# Design review: a minibinder against a dirigent protein

The target is a dirigent protein from the Petrosaviidae, a group of flowering plants, and the sequence shown may be a single domain of it.

Target sequence: MVKPLPLLLLLLTINTTTSSSSSSSSSSSSEKLKRVKNKKLTHFTEYWHDIVSGPNPSGAMVAQAPTTNTSTTSFGLVRIIDNPLTKGPTMSSDLLGRAQGFYAFTSLESVGLFMAMNFIFTSGKYNGSTVTILGRDEIFTDVREMPVIGGSGLFRWAQGYAQARTSIVNMTTHDAVVKYDVHVMHY

Starting 69-residue minibinder: RIFTDKEWKKIMQREFYKYAKPDVREEQLPLLDVAKAAAKRDDVTISLVFDDDGKLSEVIVEKNDDDDN

The two are predicted to dock like this:
Amino acid sequence: MVKPLPLLLLLLTINTTTSSSSSSSSSSSSEKLKRVKNKKLTHFTEYWHDIVSGPNPSGAMVAQAPTTNTSTTSFGLVRIIDNPLTKGPTMSSDLLGRAQGFYAFTSLESVGLFMAMNFIFTSGKYNGSTVTILGRDEIFTDVREMPVIGGSGLFRWAQGYAQARTSIVNMTTHDAVVKYDVHVMHY
Amino acid sequence: RIFTDKEWKKIMQREFYKYAKPDVREEQLPLLDVAKAAAKRDDVTISLVFDDDGKLSEVIVEKNDDDDN
Repeated sequence: MVKPLPLLLLLLTINTTTSSSSSSSSSSSSEKLKRVKNKKLTHFTEYWHDIVSGPNPSGAMVAQAPTTNTSTTSFGLVRIIDNPLTKGPTMSSDLLGRAQGFYAFTSLESVGLFMAMNFIFTSGKYNGSTVTILGRDEIFTDVREMPVIGGSGLFRWAQGYAQARTSIVNMTTHDAVVKYDVHVMHY
Repeated sequence: RIFTDKEWKKIMQREFYKYAKPDVREEQLPLLDVAKAAAKRDDVTISLVFDDDGKLSEVIVEKNDDDDN
């Protein structure tokens, strides 16, 4: 019983070996280079609402370690989020977008998050674009700085940083409002 | 619900100690005293409000509704 599939794989491998003949000319290579547009620096501010309590929470706990419930830092807890982003610190303020992703408690000795989320714009001039934040958030420190590692739409090629400052925390419900100042360099 | 109430109280007491440093003292000491006193009660909800400089600017203490109303 001979397998007929090897012939198809052979046809696929032939395509890659002869492309090395790109010695066509250096001037031709120069003319293929695109101009890189000047980058802009954009700063925007949004209020991030982590709604833990009530009938309509903005996220869900999806994992924890066996020891999370006895950890003073909640180490090993993972929460999925779909948090509203507003113009001002209250939920009555204009909705600008949503922060979607997750955070995990990844520090044994402090209350520290690994934050992985997209800021998704749903209104205004950035509507349909995103920025991606991936970083470390020690939530009880004043200013938490996290990289902006990319974006989409108007923020394609984005690089920058986000600074998070807690605006309000409810000590009973753990609901929090966090002011995000985001600085992005993009085209 | 990210933490138990006991864990949350320990965390907030630890973080309040950080905020009791001299740069909080001049305008925040009454607020810290209010927050510490309220933290001993089981019948209140406490919210902490911070200004843009990261300083505690308000402590909101709300009495929980009981079962009678």

The site centres on a target strand running through T166, S167 and V169 into a loop at M171 and T172. The starting binder pairs its own strand with this backbone and lays its first helix against target F140, while its N-terminus lies near target S74. All structures and outcomes here are model predictions, not experimental results.

## 1. T45S, S47N and D52W

The T45S/S47N/D52W mutant shows reduced predicted binding to the target. In the starting design, binder T45 rests on target T172, binder S47 grazes target V169 to M171, and binder D52 forms a salt bridge with target K179. The mutant cannot be placed reliably, so contacts cannot show which substitution is responsible. The starting design stays.

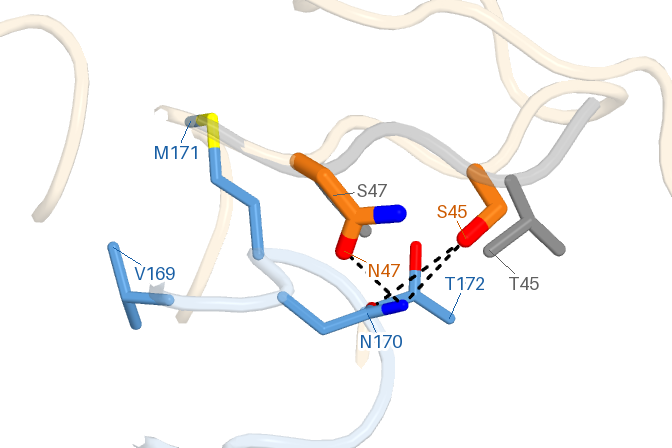
S47N and T45S near target V169, N170, M171 and T172, with old side chains gray, new ones orange and target residues blue. Each close-up shows one of several predicted models, with close polar atoms joined by dashes; the description keeps to bonds found in a majority of the models.

## 2. W8Y, V44Y and S47W

Here W8Y, V44Y and S47W are examined, and together they diminish predicted binding. Binder W8 originally sits against target F140, V169, M171 and H174 and hydrogen-bonds to the M171 backbone, whereas binder V44 and S47 make only glancing contact. Losing the indole or crowding the strand could be costly, but the mutant's placement is too uncertain to tell.

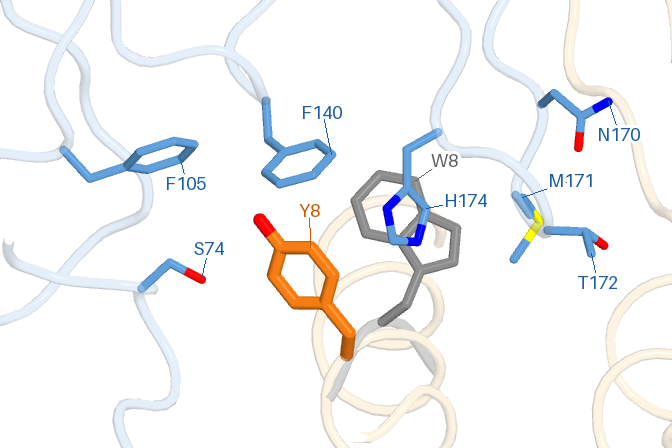
W8Y, laid onto the earlier design's pose, near target S74, F140, M171 and H174.

## 3. D23N and S47I

Carrying D23N and S47I, the binder forms a stronger predicted interaction than the starting design. On the binder strand, I47 lies against target N170, which serine only brushed, and its branched side chain generally suits a strand. Binder loop residue N23 just reaches target D142, where aspartate had no stable contact and may have been repelled. Either substitution could account for the gain.

The binder also shifts: its I2 and F3 leave target S74, and F3 takes up target N69, T70 and T72. Both substitutions are carried forward.

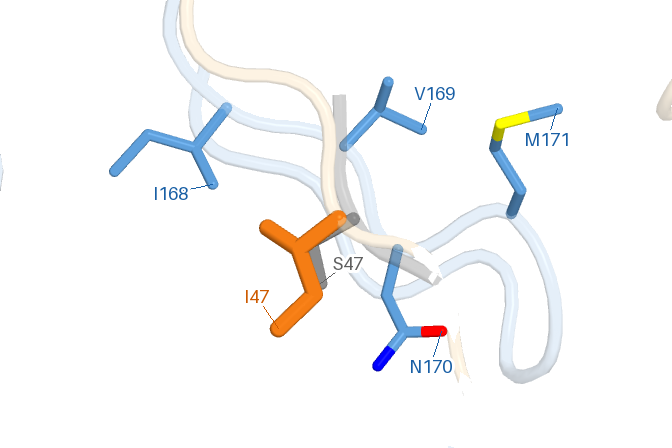
S47I beside target I168, V169, N170 and M171.

## 4. F3L and K9T

For F3L with K9T, predicted binding is steady. Binder L3 keeps the backbone hydrogen bond to target N69, although its side chain covers only T70 where phenylalanine spanned N69 to T72. Binder position 9, in the first helix, remains at the fringe of the interface. The aromatic ring appears dispensable, but this mutant is not adopted.

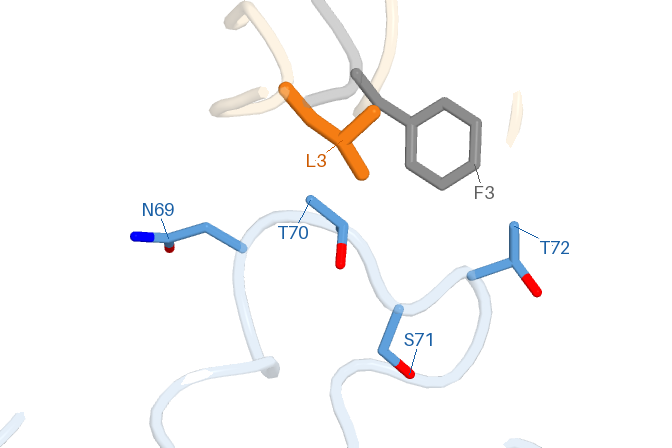
F3L beside target N69, T70, S71 and T72.

## 5. F3L, K9T and A39M

The F3L/K9T/A39M mutant shows improved predicted binding. Binder L3 and T9 behave much as in the previous mutant, with L3 also meeting target T72. In the binder's second helix, M39 reaches target M171, where alanine made no lasting contact.

Since F3L and K9T together are neutral, the comparison points to A39M, probably through added hydrophobic contact. Binder I46 also gains a backbone hydrogen bond to target T172. All three substitutions are kept.

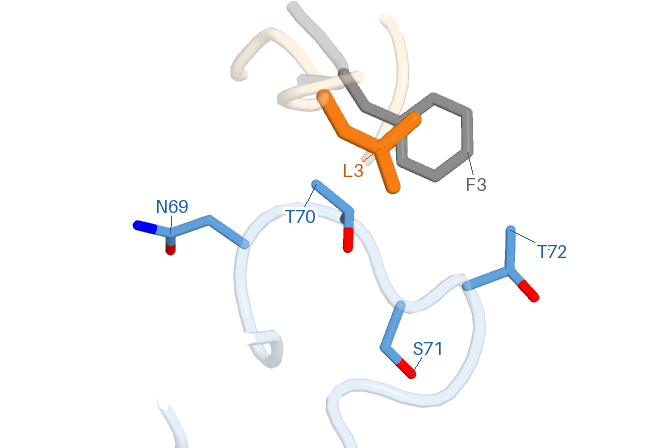
F3L with target residues N69 to T72.

## 6. W8K and Y19R

Here W8K and Y19R are examined, and modelled binding is unaffected. Binder W8 by now lies against target T72, T73, S74 and H174, while lysine merely skims target N69. Further along the helix, binder R19 gives up tyrosine's contact with target T141 but forms a salt bridge with D142. A loss and a gain may cancel, and neither substitution is kept.

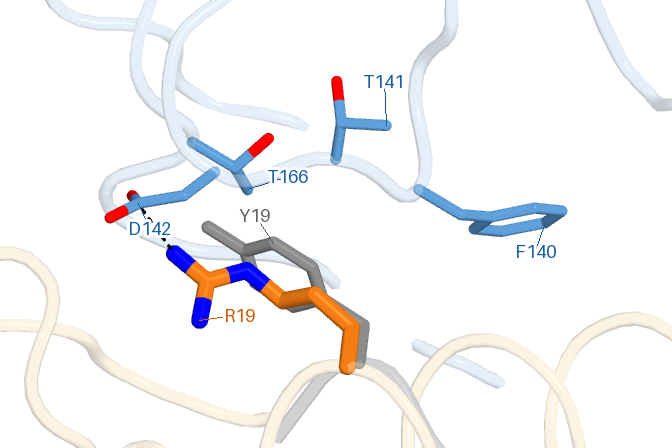
Y19R near target F140, T141, D142 and T166.

## 7. R1Y, Y19W and I46L

With R1Y, Y19W and I46L, the predicted interaction is weaker than that of the best design so far. Binder position 1 stays marginal, binder W19 lacks tyrosine's contact with target D142, and binder L46 preserves the strand contacts of isoleucine. The binder moves, and its L3 loses the hydrogen bond to target N69. No single substitution can be blamed.

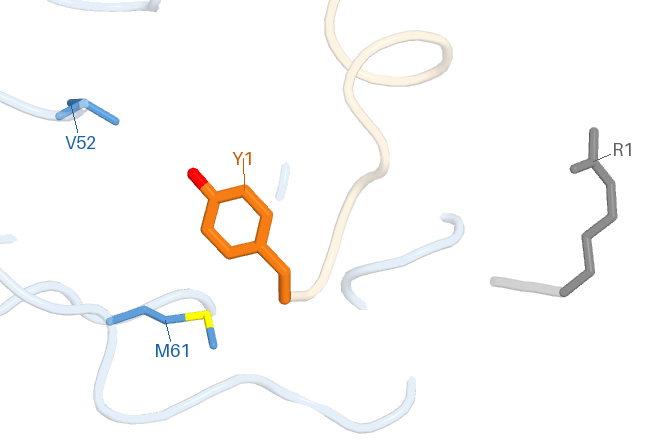
R1Y near target V52 and M61, with the old binder laid onto the new pose.

## 8. T9I

For T9I, computed binding holds steady. Isoleucine on the binder helix settles against target T172, which threonine only grazed, but binder T45 and I46 lose their contacts with that same residue. This looks like an exchange with no net benefit, and T9 stays.

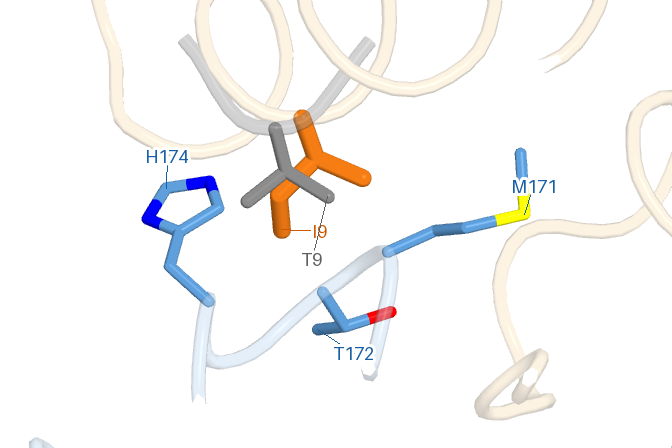
T9I near target M171, T172 and H174.

## 9. R14Y

The R14Y mutant shows unchanged predicted binding. Neither side chain at this binder helix position engages the target consistently, which probably explains the tolerance. Binder T45 loses contact with target T172 at no evident cost. R14 is retained.

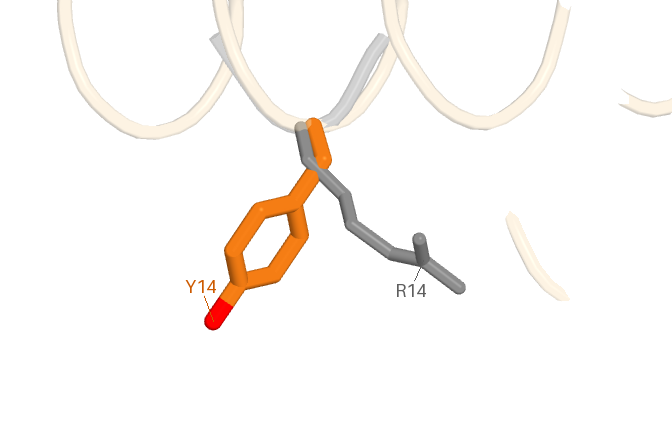
R14Y, with no target residue close enough to be drawn.

## 10. F50L

Here F50L is examined, and it diminishes predicted binding. This binder strand position keeps its backbone hydrogen bond with target S167, but leucine leans on T166 where phenylalanine leaned on S167. Binder L3 also loses target T72. A broad ring may cover the target strand better, though these small contact changes do not clearly explain the drop.

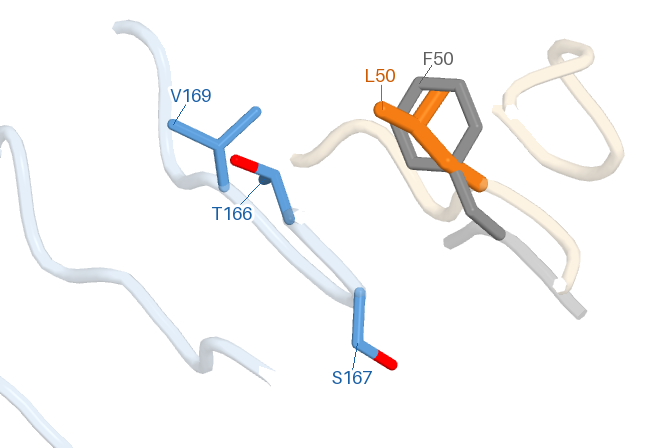
F50L beside target T166, S167 and V169.

## 11. L3Y and W8E

Carrying L3Y and W8E, the binder forms a far weaker predicted interaction than the best design so far. Binder L3 and W8 together hold the target stretch from N69 to S74, and neither replacement maintains any stable target contact. Tyrosine may fit poorly, and glutamate supplies neither the indole's surface nor a side-chain hydrogen-bond donor, but their effects cannot be separated.

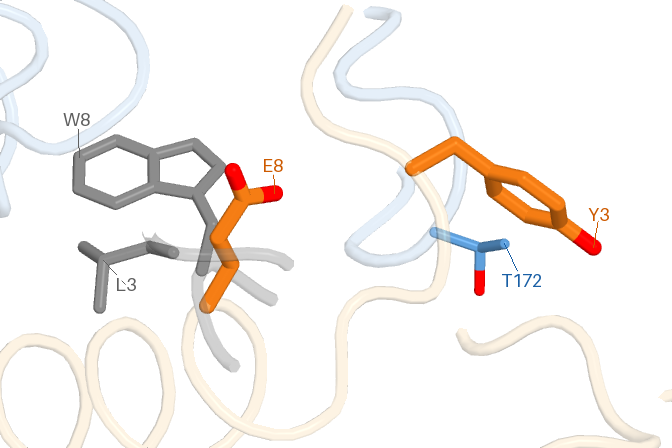
L3Y and W8E with target T172, the old binder laid onto the new pose.

## 12. I2Q

For I2Q, predicted binding is level with the best design so far. Glutamine in the binder's N-terminal loop rests on target N69 just as isoleucine does, suggesting that this contact does not need a hydrophobic side chain. I2 stays.

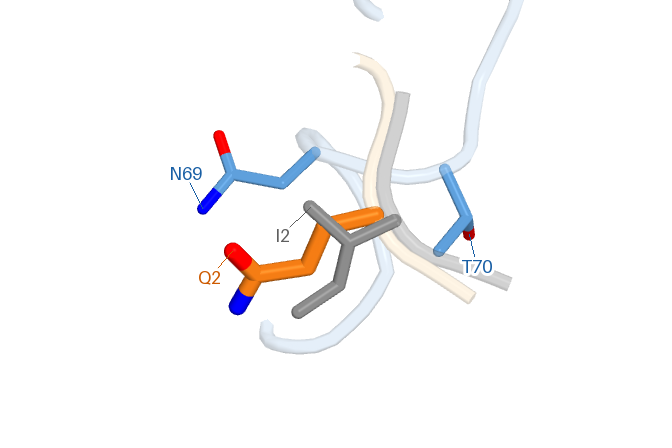
I2Q beside target N69 and T70.

## 13. Y19H and L48V

The Y19H/L48V mutant shows reduced predicted binding. Binder H19 retains contact with target F140, T141 and D142 and adds a hydrogen bond to the F140 backbone. Binder V48, like leucine, meets target V169 and M171. Elsewhere, binder L3 and F50 lose some packing. The smaller side chains may fill the interface less well, but their own contacts do not explain the decline.

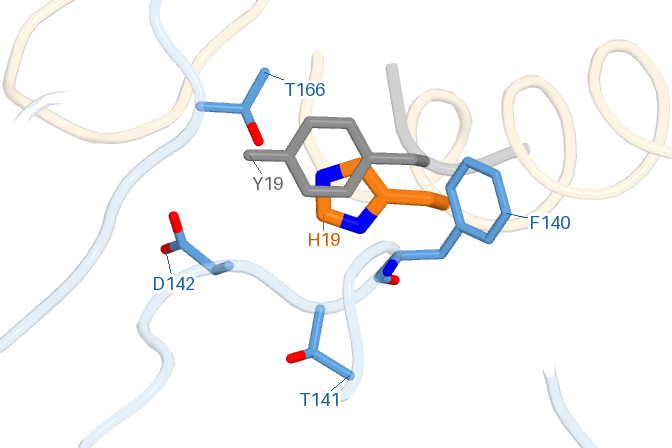
Y19H near target F140, T141, D142 and T166.

## 14. L3M, I11L and E15P

Here L3M, I11L and E15P are examined, and they greatly diminish predicted binding. Binder P15 loses glutamate's contact with target F140, and binder position 11 moves from target T72 to S74. The binder is repositioned, with its N-terminus reaching target M61 to Q64. Proline lacks the backbone NH that a helix needs, making E15P a plausible cause, though it is not tested alone.

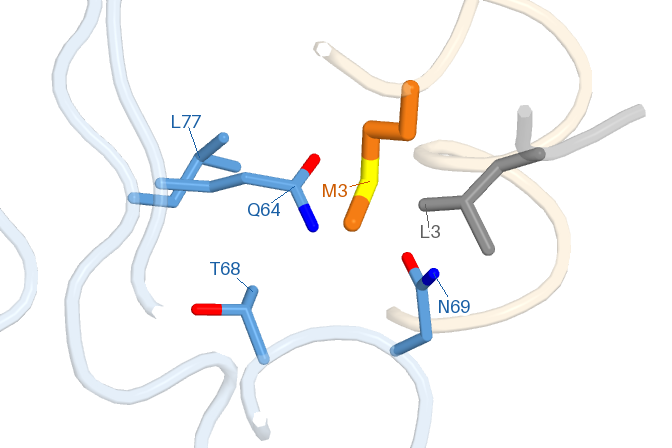
L3M near target Q64, T68, N69 and L77, with the old binder laid onto the new pose.

## 15. W8R

With W8R, the predicted interaction is stronger than that of the best design so far. Tryptophan lay against target T72 to S74 and H174, whereas arginine hydrogen-bonds to target S74 and the backbone of T68 and S71. Its reach and multiple donors probably suit this polar stretch, which lysine scarcely engaged in mutant 6. Binder N23 also gains a hydrogen bond to target D142. W8R is carried forward.

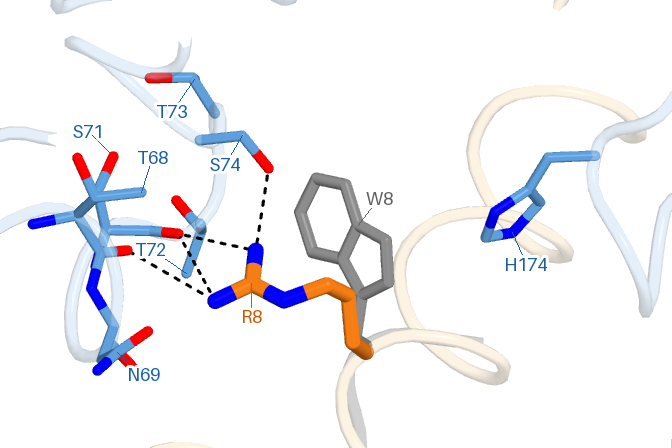
W8R among target T68, N69, S71, T72, S74 and H174.

## 16. P22R and L48F

For P22R with L48F, predicted binding is higher. Binder P22 had no stable target contact, while arginine forms a salt bridge with target D142 and a hydrogen bond to the F140 backbone. Binder F48 keeps the backbone pairing with target V169 and the contact with M171, but no longer packs against V169.

Binder F16 and Y19 gain contacts with target T166, although binder M39 leaves target M171 and binder D52 loses its salt bridge. Charge pairing by R22 is an attractive explanation, but neither substitution is isolated. Both are kept.

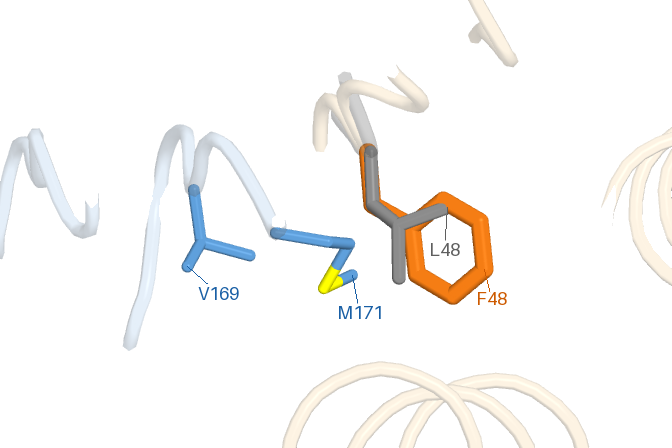
L48F beside target V169 and M171.

## 17. Y19A

The Y19A mutant shows essentially unchanged predicted binding. Binder Y19 covers target F140 to D142 and hydrogen-bonds to the backbone of D142 and T166, yet alanine hardly reaches this surface. The contacts do not explain the tolerance, unless binder R22 already holds the loop sufficiently. Y19 is retained.

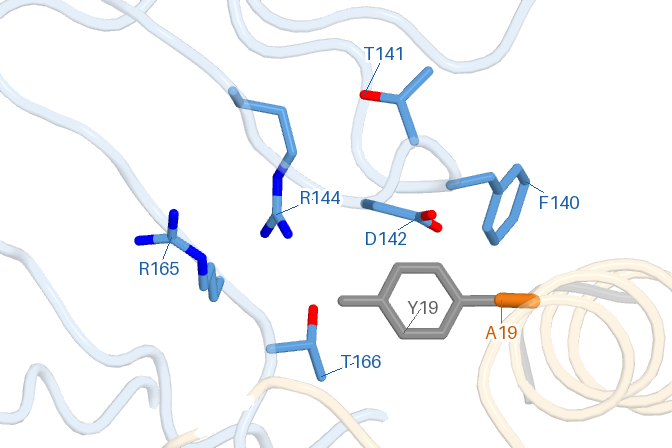
Y19A near target F140, T141, D142 and T166.

## 18. I11Y, Y19F and F50Y

Here I11Y, Y19F and F50Y are examined, and they diminish modelled binding. Binder Y11 and Y50 keep their predecessors' contacts, while F19 loses tyrosine's hydrogen bonds. Since alanine is tolerated there, the missing hydroxyl alone is an unlikely cause. Added bulk at the other positions may disturb the fit, as binder R8 loses its bond to target T68 and binder F16 leaves target T166. The mutant is not adopted.

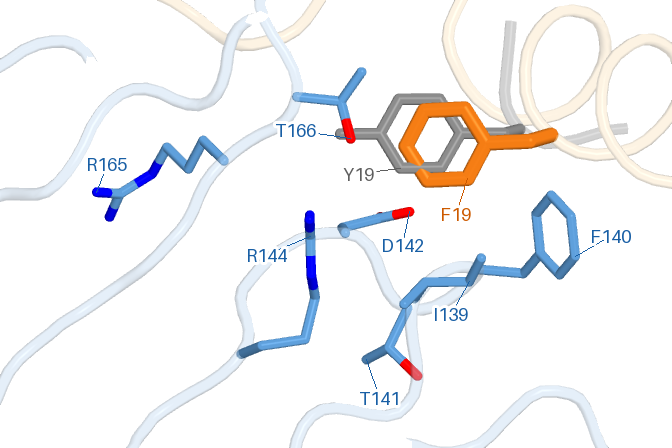
Y19F near target F140, D142, R144 and T166.

## What this target wants from a binder

The best design overall is mutant 16, which carries F3L, W8R, K9T, P22R, D23N, A39M, S47I and L48F. It is predicted to bind far better than the start, and its interface is modelled with confidence.

Final sequence: RILTDKERTKIMQREFYKYAKRNVREEQLPLLDVAKAAMKRDDVTIIFVFDDDGKLSEVIVEKNDDDDN

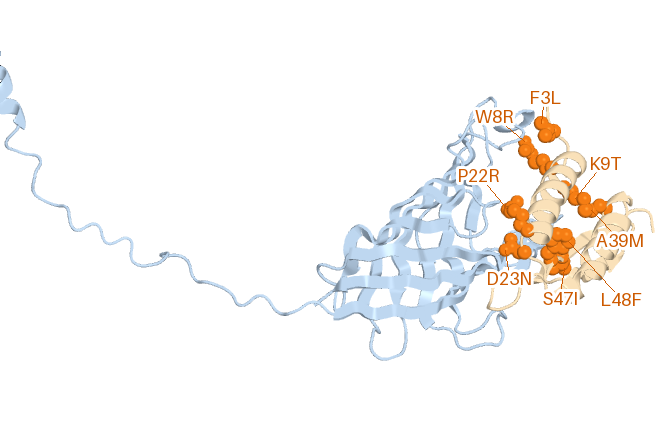
The final complex, with the target pale blue, the binder pale orange and side chains that differ from the start as orange spheres.

The predictions favor a binder strand whose positions 46, 48 and 50 pair with the backbone of target M171, V169 and S167. Hydrophobic side chains suit this strand, with phenylalanine preferred to leucine at 50. Binder I47 and F48 each arrive in an improved pair, so their individual value is uncertain. Methionine at binder 39 helps when introduced, although its contact does not persist.

On the first helix, the favored design sets binder M12, E15 and F16 against target F140 and places hydrogen-bond donors at either end. Arginine at binder 8, facing target T68 to S74, has the clearest support, with binder L3 holding the same stretch. Binder R22 and N23 complement the acidic target D142. Binder positions 2, 9, 14 and 19 each tolerate the single substitution tried, even though Y19 looks heavily engaged.

The predictions disfavor most strongly the combinations that put glutamate at binder 8 with tyrosine at 3, or proline in the middle of the first helix alongside changes at 3 and 11. Both disrupt the binder's hold around target T72, which appears well worth preserving.